Q: The target is the Sec translocon accessory complex subunit YajC from Gemmatimonadota: MLFGGLFAIFYFLLIRPQKKQQKAHDQMVKSLTKGDEIVTVGGVVGNVIHLTEDRITIKTAGDTRIEIDRAKIGRRLSGGD
The starting antibody Fv, numbered sequentially along each chain, is: VH: DVQLQESGPGLVKPSQSLSLTCTVTGYSISRGGNWNWIRQFPGNKLEWMGYILDEEDTDYNPSLKSRISITRDTSKNQFFLQLNSVTTEDTATYYCAIIQYRFHYWGQGTLVTVSA VL: DIVLTQSPTIMSVSPGEKVTLTCSASSSVKDLLLYWYQQKPGSSPKVWIYSTSNLASGVPARFSGSGSGTSYSLTISSMEAEDAASYFCLQISSDSRTFGGGTKLELK

Backbone model:
């Protein structure tokens, strides 16, 4: 009885929030278009200038073009939401 | 908070160039985004004309590519449309817009009539 | 270019009826990057549904969007007078963005 309650609490406090965050991230990556500002998992900031199925090319402040694996996109930076 | 406003002449003669300015307030265009020109013909059909990301990265509607140019001036927070060799078929209401995932702002539109 | 076809061009609907507007694409719209705009006379278009199924701020809950690939729809569960307007679909999945021809929704 107590173990069932503790496992239920663990699931709703820890596991369910992680799944929601992953789904939101997947939706964000799928919805990226040219012009979006993003930050990579490693902290590199740039604007999207080209997209393919697997890769996203960003342009950094120094006009350097970097090809990023879609799996390594961290988040979309808000521009005034 | 973000606002876009079109400005420019409302009457242009055939064979001349149409030039419009979009002034953006509440957001710096140098920060990023796709800054679009869109027109709406009599009869309400909408046509995407192109956008600018920065000085090196623009995309144009293939049907307009030979006569369109979109540029920007980040110091004035403005971007511009030039459409060359216009005809009466270019008569439309011209809008500037940013169209991102949830970041959607349009200007009020400006009517440009091409008439002799 | 991806051609978006909206039909019919004009649709008349009685108050309270369910409305379904369609947008067909000549090729697949990648990653659900299909948008709906509402436009009333004298105003610029306003985003109504972004990325296929997400309601824009202030859009009544009676609106919904769905679709994938080449077939997309906007649904109004119960027609209201203020819903009478023109509706346009837009795809942004390619380097060349395209609008549908629009459907004018009228109150019968």

A: Every structure and binding outcome here is computed, not measured.

Q: The first candidate is VH Y27N in CDR-H1, where Tyr27 has no steady contact with the target. What happens?

A: It is predicted to bind worse, and no reliable pose emerges. Contacts don't explain this, though the ring may support the loop's shape.

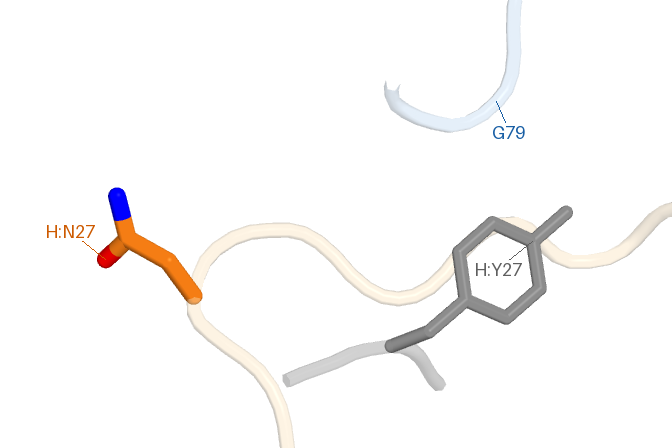
VH Y27N laid onto the parent's pose near target Gly79, with the old side chain gray, the new one orange and the target blue. The close-ups each come from a single predicted structure, whose polar contacts are dashed; the text counts only contacts that most of the models share.

Q: In CDR-H2, VH Asp54 lies against target Lys59 and forms a salt bridge with it. What about D54N?

A: This mutation is predicted to strengthen binding and gives the new parent. Asn54 still lies against that lysine and hydrogen-bonds to it. With VH Glu56 and Asp57 nearby, a neutral amide may ease the crowding of negative charge.

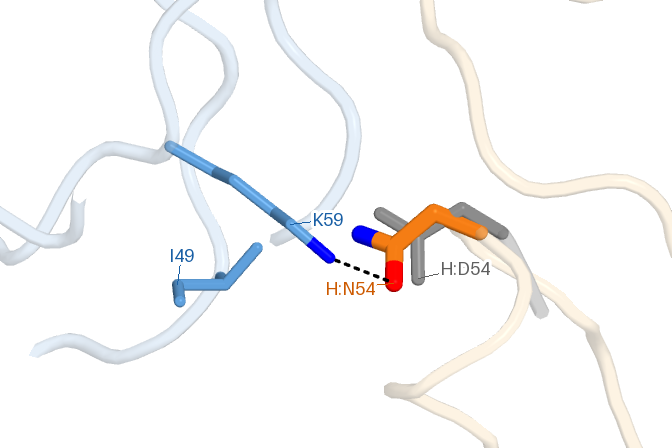
VH D54N with target Ile49 and Lys59.

Q: Next come VH L53N and VL D31W together. Leu53 nestles against target Lys34 and Ile49, while Asp31, in CDR-L1, touches target Lys30.

A: The candidate is far inferior by the score, and its placement is uncertain. Losing leucine's hydrophobic contact is a plausible cause, but the bulky tryptophan could also contribute.

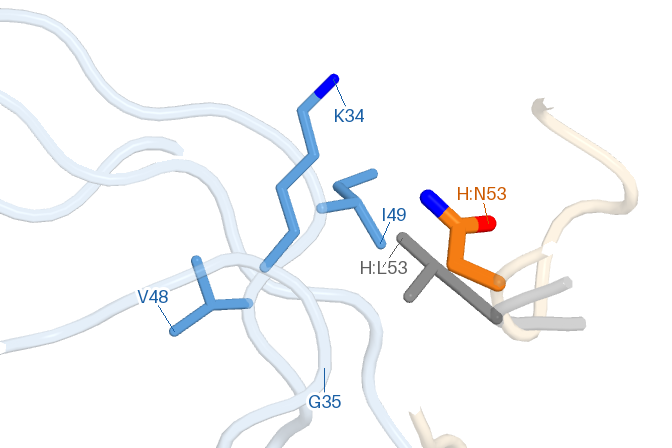
VH L53N with target Lys34, Gly35, Val48 and Ile49.

Q: What about VH N54D with VL L33V? Asn54 hydrogen-bonds to target Lys59, and Leu33 rests on target Ser31.

A: The pair is predicted to weaken binding greatly, leaving no dependable pose. The starting design docks with Asp54 and differs from this candidate only at VL 33, so suspicion falls on valine, which may be too short or awkwardly branched.

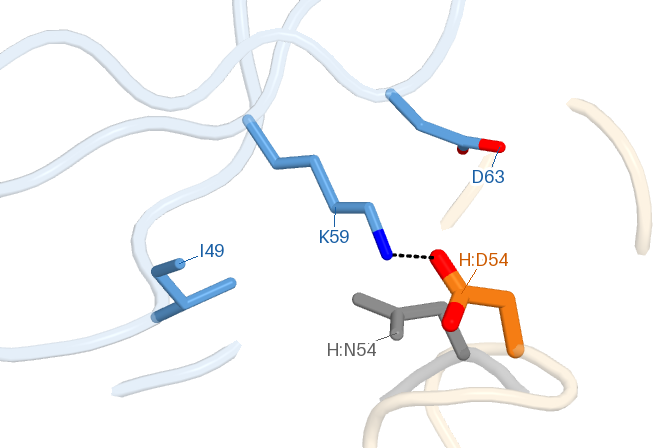
VH N54D with target Ile49, Lys59 and Asp63.

Q: VH Asn34, in CDR-H1, hydrogen-bonds to the backbone of target Lys34. How does N34S fare?

A: It is predicted to bind better and becomes the parent. Ser34 only grazes target Lys34 and Gly35, but VH Gln100 now bonds to the Lys34 backbone, and VL Leu33 gains contact with target Thr33. A smaller side chain probably lets its neighbors settle in.

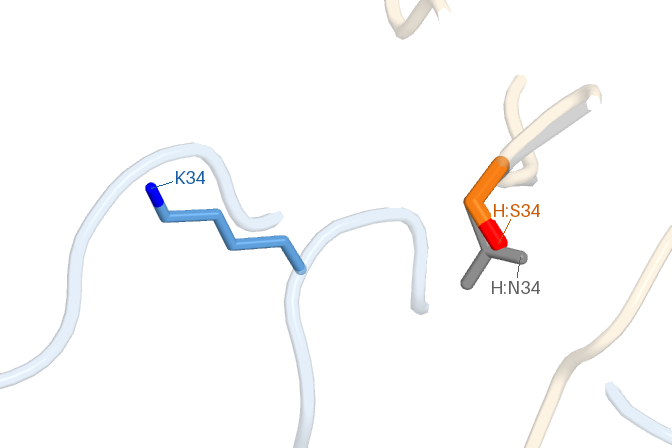
VH N34S with target Lys34.

Q: Now take VH G33R with VL L33Q. Gly33 makes a backbone-to-backbone hydrogen bond with target Gly35, and Leu33 covers target Ser31 and Thr33.

A: Together they are predicted to be harmful. Arg33 keeps the backbone bond, while Gln33 touches Thr33 but loses Ser31. VH Gln100 gains a hydrogen bond to Thr33, but VH Tyr101 leaves Ser31 and VH Arg31 loses a backbone hydrogen bond with target Asn47. Either mutation could have shifted the fit.

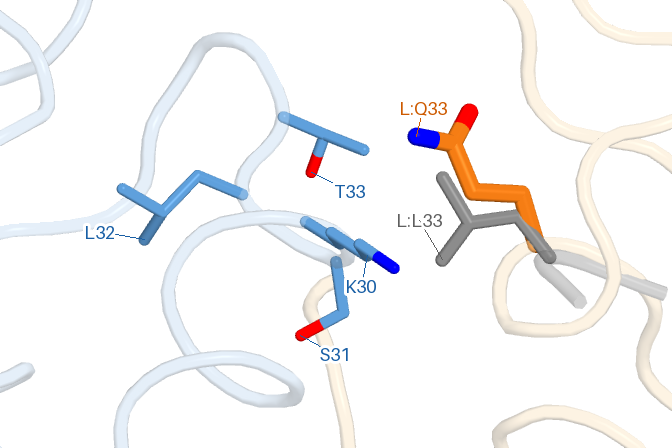
VL L33Q with target Lys30, Ser31, Leu32 and Thr33.

Q: And VH N54S with VL L33I? These replace the asparagine on target Lys59 and the leucine on target Ser31 and Thr33.

A: This candidate is predicted to bind much worse. Ser54 keeps the hydrogen bond without the packing, and Ile33 holds Ser31 but not Thr33. VH Tyr101 loses Ser31, though VH Asp57 gains a salt bridge to Lys59. Isoleucine branches near the backbone, as valine does, and may fit poorly, but the serine could share the blame.

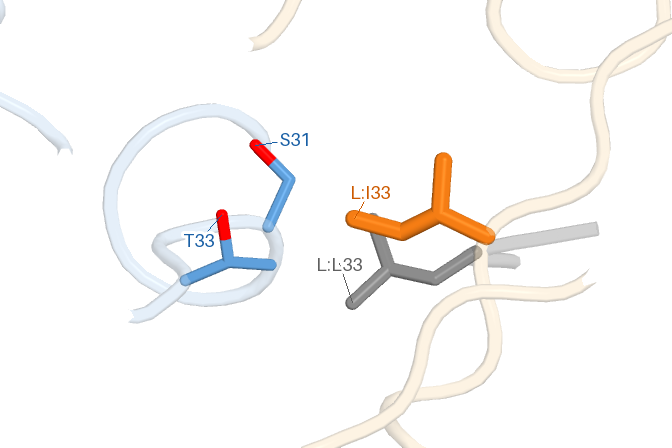
VL L33I with target Ser31 and Thr33.

Q: In CDR-H3, VH Phe103 leans on target Gly79 and Gly80. What does F103N do?

A: The score is about level, so the parent stays. Asn103 just brushes Gly79, and VH Gln100 loses its contacts with target Lys34, Gly35 and Asp36. The ring's contact with the target's tail seems dispensable, though why the Gln100 losses cost so little is unclear.

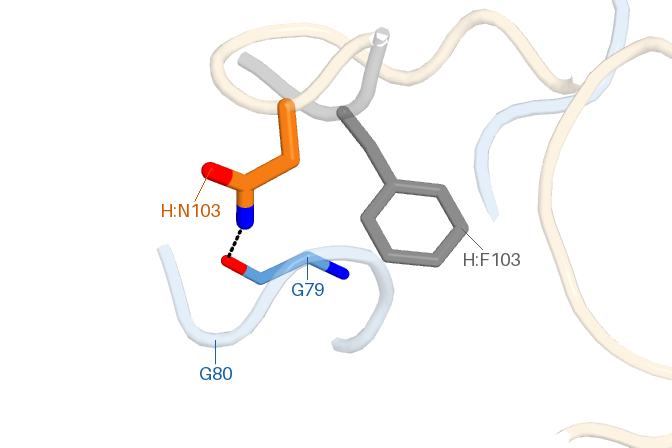
VH F103N with target Gly79 and Gly80.

Q: The next candidate combines VL I92D and R97K in CDR-L3. Ile92 sits against target Thr33, and Arg97 skims target Thr33 and Lys34.

A: The pair is predicted to be harmless but no help, and is not kept. Asp92 and VL Ser94 hydrogen-bond to Thr33, while Lys97 has no lasting contact. Threonine offers both a methyl and a hydroxyl, so polar bonds may substitute for packing.

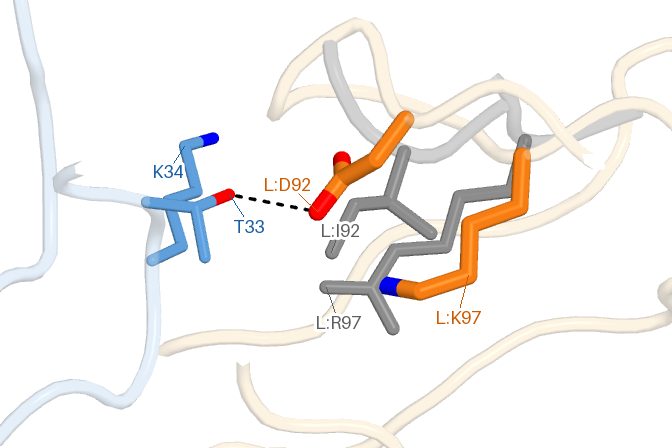
VL I92D and R97K with target Thr33 and Lys34.

Q: VL Asp31 touches target Lys30. What about D31N?

A: Predicted binding hardly changes, and the parent stands. Asn31 makes no steady contact, suggesting that the aspartate adds little.

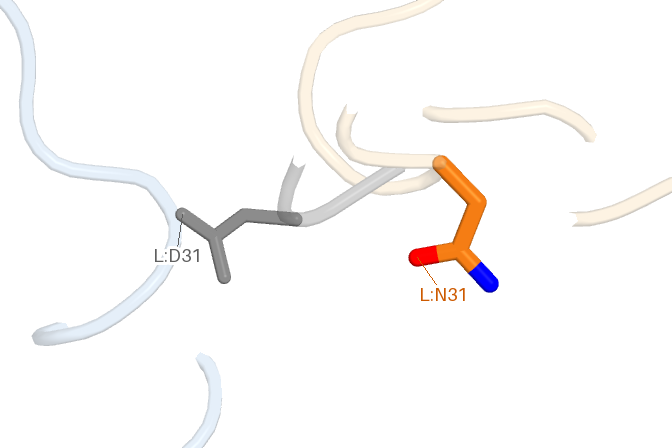
VL D31N, with the old binder laid onto the new pose and no target residue close enough to draw.

Q: VH Asp59, in CDR-H2, forms a salt bridge with target Lys34. How does D59W compare?

A: It is predicted to be very harmful. Trp59 lies against the lysine but cannot balance its charge. VH Tyr101 also loses target Ser31, while VH Gln100 gains a hydrogen bond to target Thr33. The missing salt bridge probably matters, and the added bulk may too.

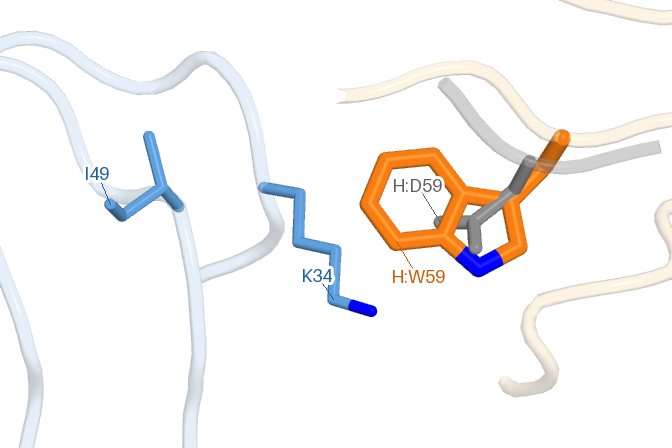
VH D59W with target Lys34 and Ile49.

Q: Returning to VL Asp31 and its contact with target Lys30, what does D31Y do?

A: By the score it roughly ties with the parent, which remains. Tyr31 reaches both Lys30 and target Ser31, but VL Leu33 loses target Thr33. Gain and loss may cancel at this apparently tolerant position.

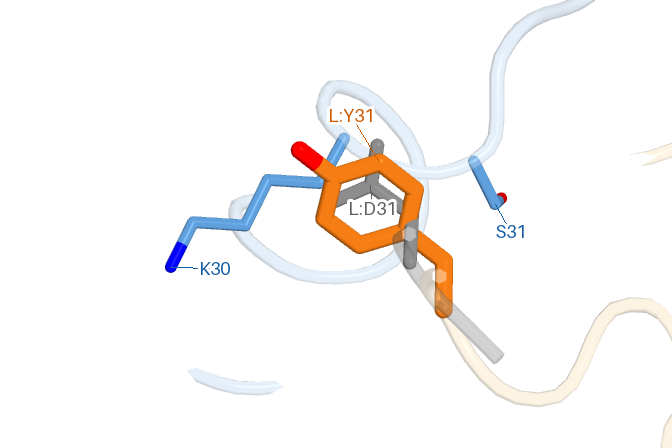
VL D31Y with target Lys30 and Ser31.

Q: VH Ser34 only grazes target Lys34 and Gly35. What about S34A?

A: The mutation is predicted to be neutral, and serine stays. Ala34 makes the same faint contacts, although VL Leu33 slips off target Thr33. Small size seems to count for more here than the hydroxyl.

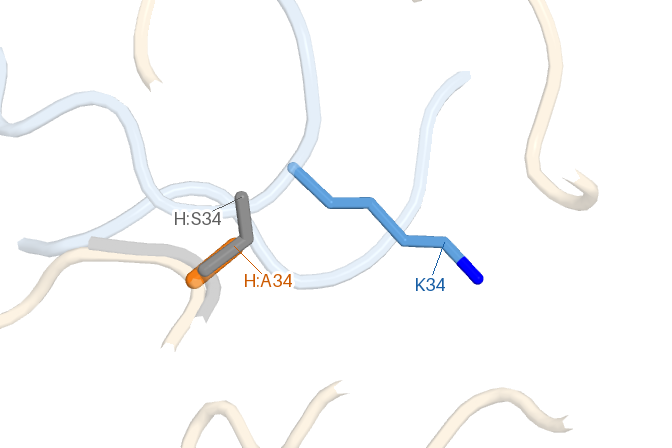
VH S34A with target Lys34.

Q: VH Leu53 nestles against target Lys34 and Ile49. What follows from L53P?

A: It is predicted to weaken binding severely, with no trustworthy pose. Proline shortens the hydrophobic reach and may distort CDR-H2. This lone mutation also supports the suspicion that losing leucine hurt the candidate with Asn53.

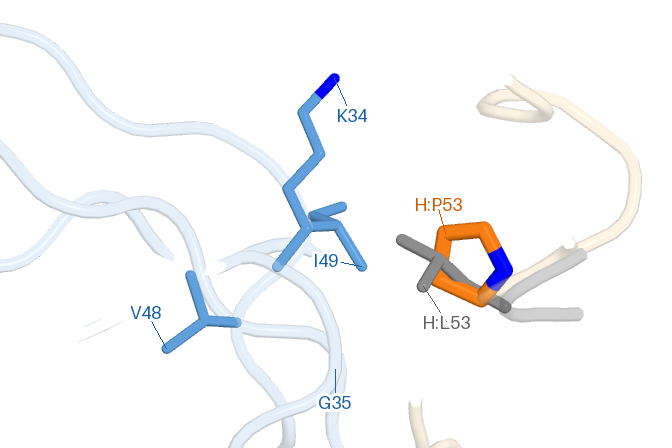
VH L53P with target Lys34, Gly35, Val48 and Ile49.

Q: Consider VH Y51F with VH Y101P. Tyr51 lies along target Lys34, and Tyr101, in CDR-H3, touches target Ser31 and Arg76.

A: The candidate is superior by the score, and both mutations are kept. Phe51 preserves the Lys34 contact, while Pro101 rests on target Thr33 and Asp36 instead. VL Lys30 gains a hydrogen bond to the backbone of target Lys30, though VH Arg102 comes near the like-charged target Arg76. Proline may set the loop in a useful shape, or dropping the hydroxyl at 51 may help; their effects cannot be separated.

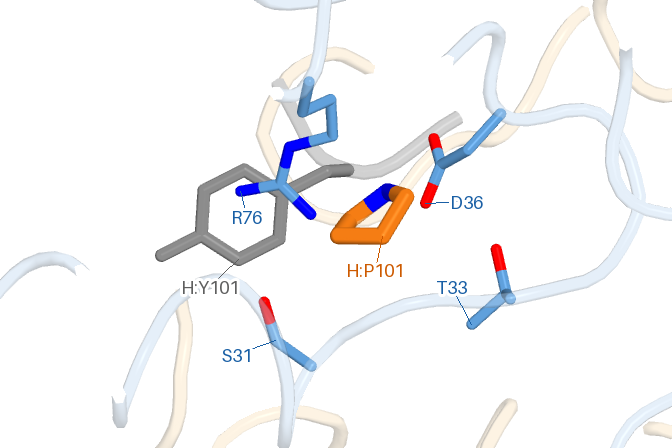
VH Y101P with target Ser31, Thr33, Asp36 and Arg76.

Q: Which design is best overall?

A: That last candidate, carrying VH N34S, Y51F, D54N and Y101P with VL unchanged. It has a confidently modelled interface and is predicted to bind far better than the start: VH: DVQLQESGPGLVKPSQSLSLTCTVTGYSISRGGSWNWIRQFPGNKLEWMGFILNEEDTDYNPSLKSRISITRDTSKNQFFLQLNSVTTEDTATYYCAIIQPRFHYWGQGTLVTVSA VL: DIVLTQSPTIMSVSPGEKVTLTCSASSSVKDLLLYWYQQKPGSSPKVWIYSTSNLASGVPARFSGSGSGTSYSLTISSMEAEDAASYFCLQISSDSRTFGGGTKLELK

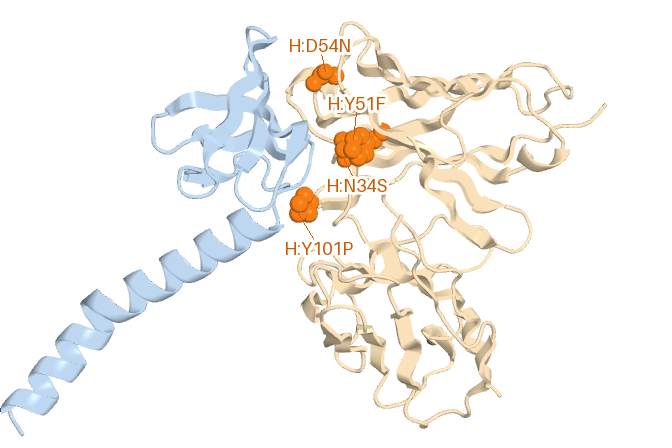
The final complex, with the target pale blue, the binder pale orange and side chains that differ from the start as orange spheres.

Q: What does this target want from a binder?

A: The predictions favor a close fit around target Thr33 through Asp36. Target Lys34 is central, with acidic partners at VH Asp59 and VL Asp95, and an aromatic ring at VH 51 alongside VH Leu53, which also covers target Ile49. VH Gly33 pairs with the target backbone, VH 34 does best small, and VH Gln100 and Pro101 line the same stretch.

Near target Lys59 and Arg65, they favor neutral Asn at VH 54 beside acidic VH Glu56 and Asp57. Over target Ser31 and Thr33 they favor leucine at VL 33, although its replacements all come paired with other mutations. VL 31, VL 92, VL 97 and VH 103 appear more forgiving.

The predictions argue against replacing VH Leu53 or VL Leu33, swapping VH Asp59 for a bulky neutral residue, or assuming that a residue without steady target contact, such as VH Tyr27, is free to change.